# Substitutions in a minibinder against a Roadblock/LC7 domain-containing protein

The target was a Roadblock/LC7 domain-containing protein from Halobacteriales.

Target sequence: MDETREEFVDELRSRVGPALRGVTIYDDGEYRSLYERDDVEGRYESADLRRLHRESLLGDGAREDAENVLRTGRLNVAIYAFDQAVLLQFPAEPGALFVHFDDEAVPLLAVVEQCSQWLER

Starting binder sequence: SKKKFEPKLLLLLESEKDGKKRYLVTLRLVGEDNGKRKIALLPIAVLTSVDGEVVEEKFIDPEEIKEIIETTEDPDEFEEIALELYDKLLNN

Predicted structure:
Amino acid sequence: MDETREEFVDELRSRVGPALRGVTIYDDGEYRSLYERDDVEGRYESADLRRLHRESLLGDGAREDAENVLRTGRLNVAIYAFDQAVLLQFPAEPGALFVHFDDEAVPLLAVVEQCSQWLER
Amino acid sequence: SKKKFEPKLLLLLESEKDGKKRYLVTLRLVGEDNGKRKIALLPIAVLTSVDGEVVEEKFIDPEEIKEIIETTEDPDEFEEIALELYDKLLNN
Repeated sequence: MDETREEFVDELRSRVGPALRGVTIYDDGEYRSLYERDDVEGRYESADLRRLHRESLLGDGAREDAENVLRTGRLNVAIYAFDQAVLLQFPAEPGALFVHFDDEAVPLLAVVEQCSQWLER
Repeated sequence: SKKKFEPKLLLLLESEKDGKKRYLVTLRLVGEDNGKRKIALLPIAVLTSVDGEVVEEKFIDPEEIKEIIETTEDPDEFEEIALELYDKLLNN
């Protein structure tokens, strides 16, 4: 488990490069940082992720609404765009995976597929 | 023009067709009606991927999306529009 997480992070860093800000999992009520870029260490607040996670899972039912209304697949990832950054939130059981990177030319679908494949393992 | 719903995030819904991954890109809109939050989902693109590379993509004209957001007030109308856009994305 820990070694597979390290391998996942290493591969993700290779793919995203210096734009990768952080990788965080939410598991059983606890946020665990798998990677933080040096210049963002300590600036990233679990409270912000907790709020986004709560709002996406509890308040809106976004997963069920999207899957039911459009009838075209399963929710794979939610994408939040900020002024200078992008945050990906992948549903996982139990919990979530968060991937945070600079708003730069990142191979988005390759990142999405890497994360989805890892979560399926 | 007036706006009842504001975009908040994108949702990607994954499916598989003919051995390829397909991603329906949806815009999630959040609005308020009589003090209650209302949610609308609007498909805006379909991306087809092989091994992490986009091999086919189709988009709704951004001006069309903007007009829909600015002029549509009824959540039930959003659902009908979404089905029309979905058909447009898959059949054109």

All structures and binding effects reported here were computed rather than measured.

## 1. Leu13Phe

The Leu13Phe variant was predicted to bind more tightly than the starting design. In the binder's first strand, Leu13 had lain against target Ala66, Glu67, Thr72, Gly73 and Arg74. Phenylalanine kept Glu67, Thr72 and Arg74 and reached Leu75, while binder Pro7 gained contact with target Phe82. The larger, flat side chain probably fitted the space between the target's helix and strand better. This variant became the template, the best design so far and the basis for further substitutions.

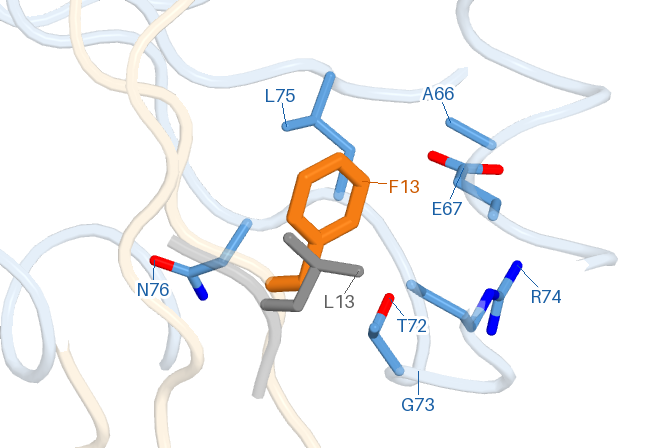
Leu13Phe, with the old side chain in gray, the new one in orange and target residues, including Glu67, Thr72, Arg74 and Leu75, in blue. Here and below, any dashes link polar atoms that lie close in one sampled model; the description keeps to bonds found in a majority of the models.

## 2. Lys8Ile

The predicted interface of Lys8Ile was about as good as that of the template. Both residues at this first-strand position formed a backbone hydrogen bond with target Ala81. Such a bond needs no particular side chain, which may explain why a charged residue and a hydrophobic one performed alike. The template kept Lys8.

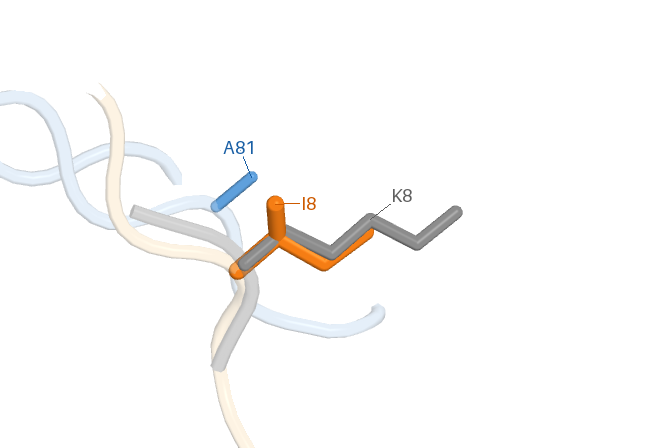
Lys8Ile beside target Ala81.

## 3. Glu14Lys + Tyr86Arg

With Glu14Lys + Tyr86Arg, the binder gripped the target better in the model. In the first strand, Lys14 kept the backbone bond to target Arg74 and the packing against Asn76, but traded a hydrogen bond to Asn76 for a salt bridge with the negatively charged Glu120.

In the second helix, Tyr86 had rested on target Thr72, whereas Arg86 lay against Leu70 and hydrogen-bonded to its backbone. Binder Leu90 now met target Thr72, and binder Phe13 gained target Ala66 and Leu70. Either substitution could have driven the improvement, and both entered the template.

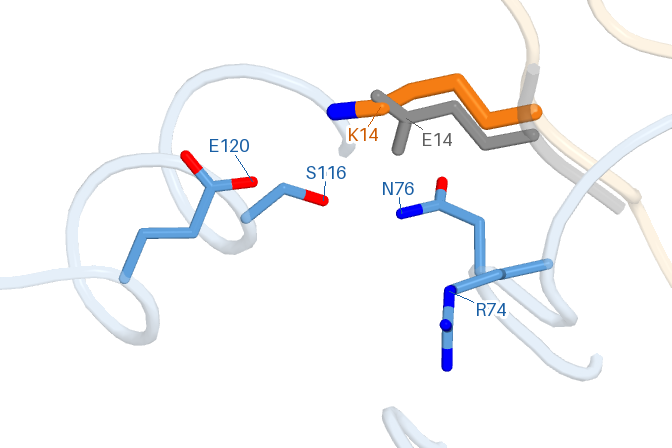
Glu14Lys with target Arg74, Asn76, Ser116 and Glu120.

## 4. Arg37Lys

Arg37Lys was evaluated for its effect on binding, and the prediction was neutral. Arg37, in the binder's third strand, had only grazed target Glu55, and lysine made no lasting contact. Binder Arg28 gained packing against target Leu57. Exchanging positive residues at the margin of the interface apparently mattered little, and the template was unchanged.

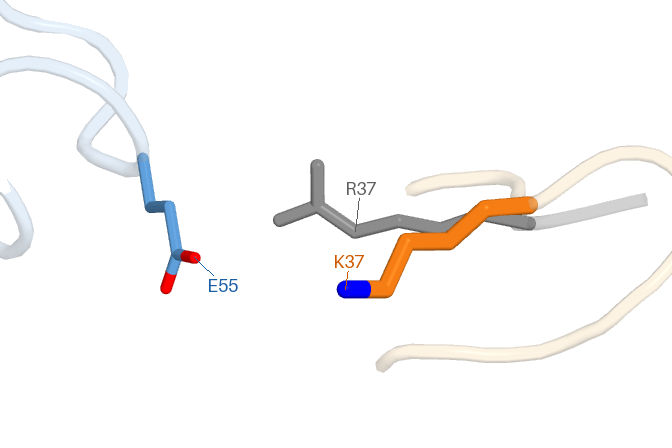
Arg37Lys with target Glu55.

## 5. Leu11Gln + Arg86Tyr

When Leu11Gln + Arg86Tyr was tried, modelled binding dropped below that of the template. Gln11 occupied the same first-strand site as leucine, against target Leu75 and Ala78, where a polar amide was probably a poor match for nonpolar neighbours. Tyr86 preserved the hydrogen bond to the target's Leu70 backbone and also touched Thr72.

Binder Ser15 and Ile39 gained contacts, but binder Phe13, Val54 and Glu79 lost target Leu70, Leu109 and Val69, respectively. The decline could not be assigned to either substitution alone, and neither was kept.

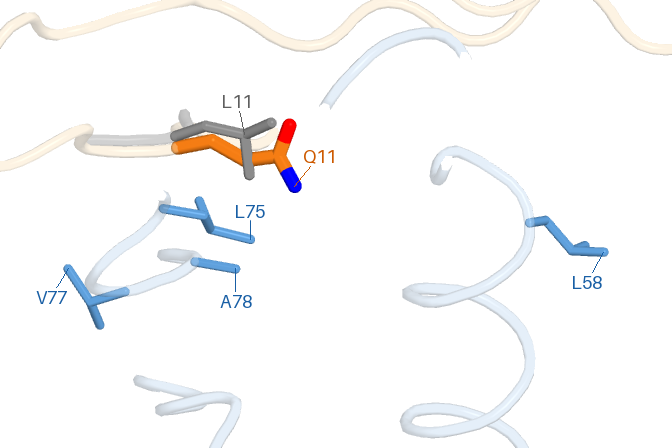
Leu11Gln among target Leu58, Leu75, Val77 and Ala78.

## 6. Arg86Leu

The Arg86Leu variant was predicted to form a looser complex than the template. Leucine is shorter than arginine and has no side-chain hydrogen-bond donor, and it lost both the packing and the hydrogen bond at target Leu70. Binder Glu79 and Leu83 also parted from target Val69, and binder Val54 from target Leu109. New contacts from binder Lys88 and Leu89 to target Asp103 and Leu108 evidently did not compensate. Arg86, which seemed to help seat the second helix, was retained.

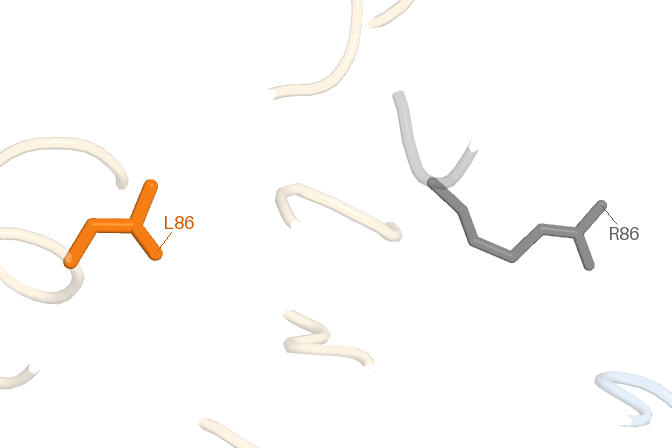
Arg86Leu, with the old binder laid onto the new pose and no target residue near enough to draw.

## 7. Lys8Phe

The computed interface of Lys8Phe was likely on a par with that of the template. The backbone bond to target Ala81 persisted and binder Leu9 gained contact with target Ile79, but the new ring found no partner. As with isoleucine, extra hydrophobic surface at this position appeared to offer nothing, and Lys8 stayed.

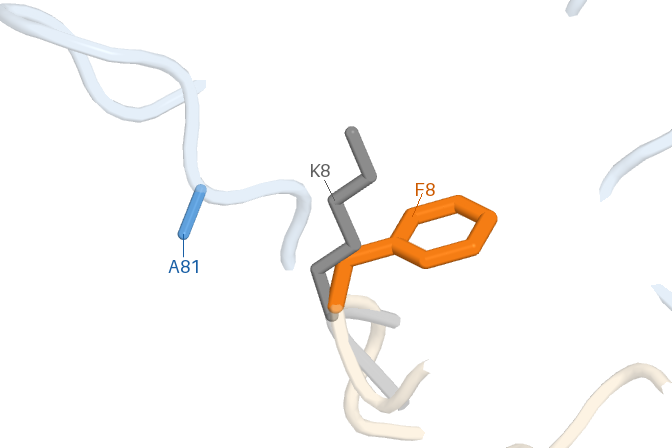
Lys8Phe beside target Ala81.

## 8. Ser15Asn + Tyr23Val

With Ser15Asn + Tyr23Val, the binder's predicted grip was far worse than the template's. It could not be placed reliably on the target, so no new contacts could be read. Ser15, in the first strand, had only brushed target Thr72 and Gly73. Tyr23, in the second, had lain against target Leu109 and Glu113 and hydrogen-bonded to the latter. Valine has neither that reach nor a hydroxyl, making it a plausible cause, although Asn15 may have contributed. Both substitutions were discarded.

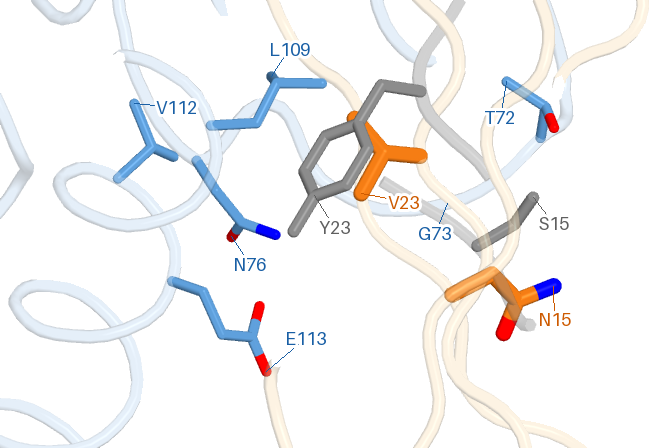
Ser15Asn + Tyr23Val with target residues including Thr72, Gly73, Leu109 and Glu113.

## 9. Phe13Leu

Phe13Leu was assessed against the template, and its predicted effect on binding was strongly unfavorable. Phe13 had spanned target Ala66, Glu67, Leu70, Gly73, Arg74 and Leu75, whereas the leucine variant gave no dependable bound arrangement. This agreed with variant 1 in suggesting that the ring served as an anchor. The contacts did not explain the size of the loss, since the starting design had docked with leucine here. Phe13 remained.

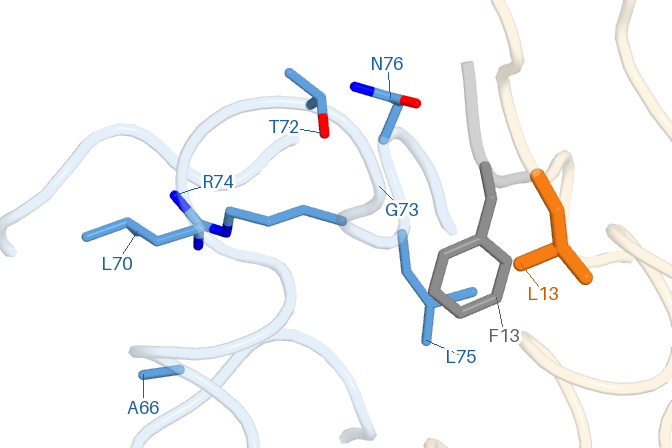
Phe13Leu among target residues including Ala66, Leu70, Arg74 and Leu75.

## 10. Leu9Gly

Leu9Gly was tried, and binding rose relative to the template, according to the model. Leu9, in the first strand, had packed against target Ala78 and Tyr80, while glycine made only glancing contact with Ile79 and Tyr80. No added interaction accounted for the gain. Removing the side chain may have eased crowding where the binder and target strands paired. Gly9 was carried forward.

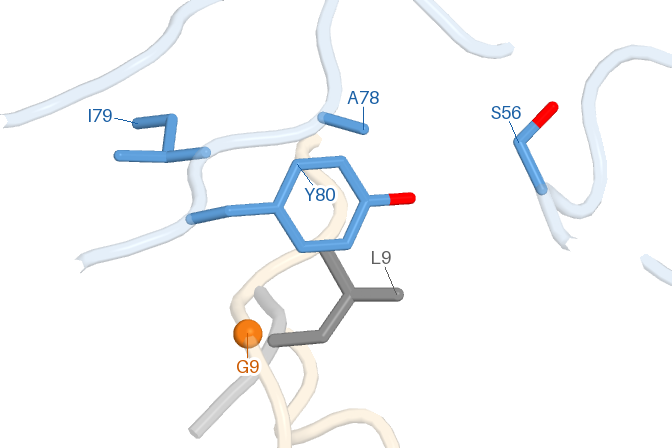
Leu9Gly with target Ser56, Ala78, Ile79 and Tyr80.

## 11. Tyr23Leu

The Tyr23Leu variant was expected to bind less tightly than the template. Leucine only skimmed target Asn76 and Leu109, giving up tyrosine's packing and its hydrogen bond to Glu113. Binder Lys21 and Ser49 also lost target Glu113, and binder Phe13 lost target Arg74, although binder Thr26 and Leu41 gained packing around target Leu70. Hydrophobicity alone thus seemed insufficient at this second-strand site, and the template kept Tyr23.

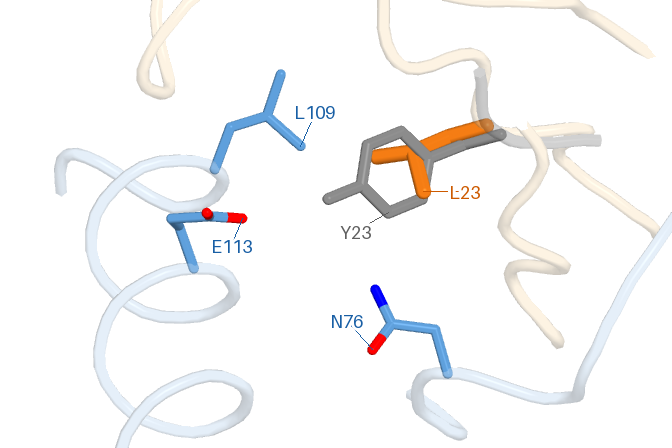
Tyr23Leu with target Asn76, Leu109 and Glu113.

## 12. Glu67Lys

The modelled interface of the binder's Glu67Lys variant roughly equalled that of the template. Neither residue at this first-helix position made sustained contact with the target, which probably explained why the charge reversal was tolerated. Binder Leu41 gained contact with target Ala66 without evident benefit, and the substitution was not adopted.

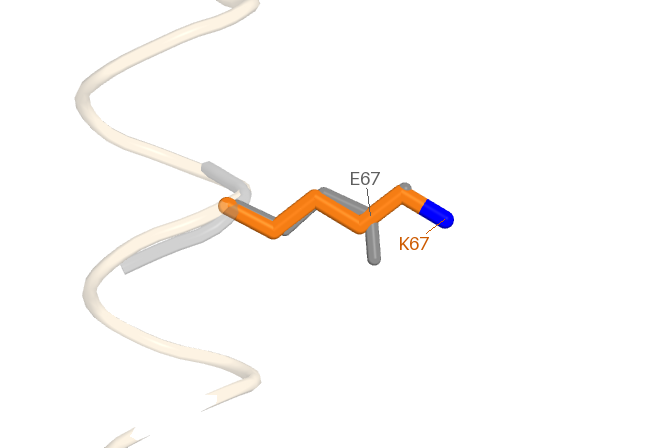
Binder substitution Glu67Lys, with no target residue close enough to show.

## 13. Gly9Tyr + Arg86Ile

With Gly9Tyr + Arg86Ile, the binder was predicted to hold the target less well than the template did. Unlike glycine, Tyr9 packed against target Ala78 and Tyr80 and hydrogen-bonded to the Glu55 backbone. Ile86 touched target Leu70 and Thr72 and removed a positive charge from beside Arg71, but lost the hydrogen bond to the Leu70 backbone.

Binder Leu90 left target Thr72, while binder Lys21 gained a salt bridge with target Glu113. Renewed bulk at position 9, the loss of arginine, or both may have outweighed the added contacts. The template was unchanged.

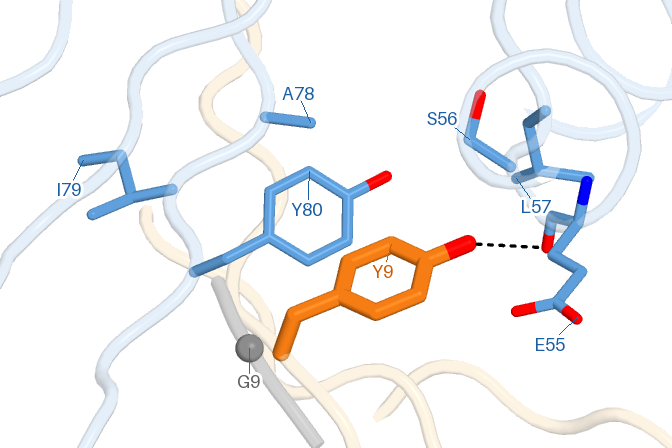
Gly9Tyr with target residues including Glu55, Ala78 and Tyr80.

## 14. Lys21Pro + Arg28Glu

Lys21Pro + Arg28Glu was evaluated against the template, and the computed effect on binding was favorable. Both positions lay in the second strand. Lys21 had rested against target Glu113, which proline scarcely reached. Arg28 had hydrogen-bonded to the backbone of target Glu55, whereas Glu28 bonded to Tyr80, whose hydroxyl suits a carboxylate partner.

Binder Lys8 took over the bond to target Glu55 and packed against Tyr80, and binder Leu41 met target Ala66. Binder Leu11 lost target Leu57, and the salt bridge from binder Lys14 to target Glu120 disappeared. The rearrangement around Tyr80 may have supplied the gain, but neither substitution was tested alone. Both joined the template.

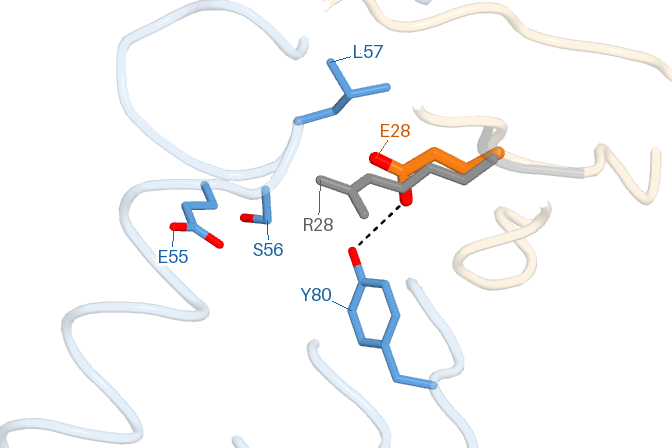
Arg28Glu with target Glu55, Ser56, Leu57 and Tyr80.

## 15. Gly9Phe + Pro21His

When Gly9Phe + Pro21His was tried, predicted binding fell below that of the template. Phe9 lay against target Ser56 and Tyr80, and His21, like proline, hardly touched target Glu113. Binder Leu47, Val54 and Arg86 gained packing, but the hydrogen bonds from binder Lys8 to target Glu55 and from binder Glu28 to target Tyr80 were lost. This was consistent with crowding at position 9, although an effect of His21 could not be excluded. Neither substitution was kept.

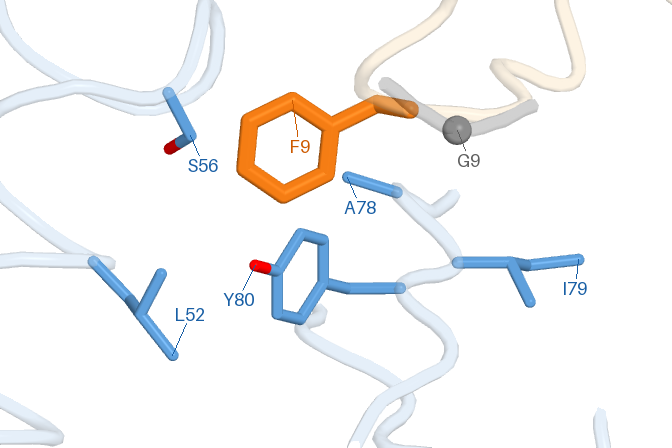
Gly9Phe with target Leu52, Ser56, Ala78, Ile79 and Tyr80.

## 16. Glu79Leu

The Glu79Leu variant was predicted to bind about as tightly as the template. Glu79, in the binder's second helix, had packed against target Val69, which leucine only grazed despite being more hydrophobic. Binder Glu28 and Leu41 gained target Leu57 and Val69, respectively, while binder Phe13 lost target Arg74. These shifts may have offset one another, and the template kept Glu79.

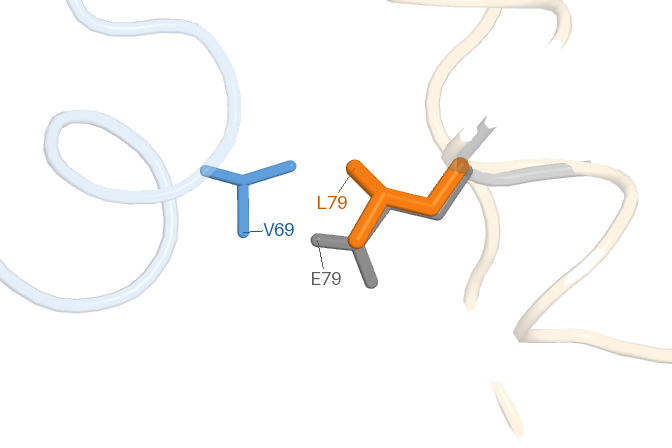
Glu79Leu beside target Val69.

## Final design and target preferences

The best design overall was variant 14, which carried Leu9Gly + Leu13Phe + Glu14Lys + Lys21Pro + Arg28Glu + Tyr86Arg relative to the start. It was predicted to bind far better than the starting design, with a confidently modelled interface.

Final binder sequence: SKKKFEPKGLLLFKSEKDGKPRYLVTLELVGEDNGKRKIALLPIAVLTSVDGEVVEEKFIDPEEIKEIIETTEDPDEFEEIALELRDKLLNN

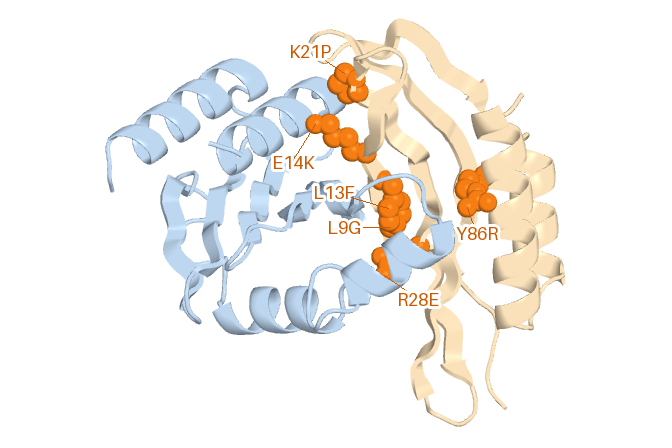
The final complex, with the target in pale blue, the binder in pale orange and side chains that differ from the start as orange spheres.

The predictions favored a binder whose first strand paired with the target's strand from Arg74 to Ile79, through the backbones of binder Leu10, Leu12 and Lys14. Nonpolar side chains at binder positions 11 and 12 covered that strand, and position 13 did better with phenylalanine than with leucine. Glycine was preferred at position 9, beside target Tyr80.

Around this pairing, the predictions favored long side chains able to donate hydrogen bonds: binder Tyr23 against target Leu109 and Glu113, supported by binder Ser49 and Gly52, and binder Arg86 at the target's Leu70 backbone. Binder Lys14, Pro21 and Glu28 were favored only within paired substitutions, so their individual value remained uncertain.

The changes to avoid, according to the predictions, were leucine at binder positions 13, 23 and 86 and, less certainly, a polar residue at 11 or an aromatic ring at 9. The substitutions tried at binder positions 8, 37, 67 and 79 made little predicted difference.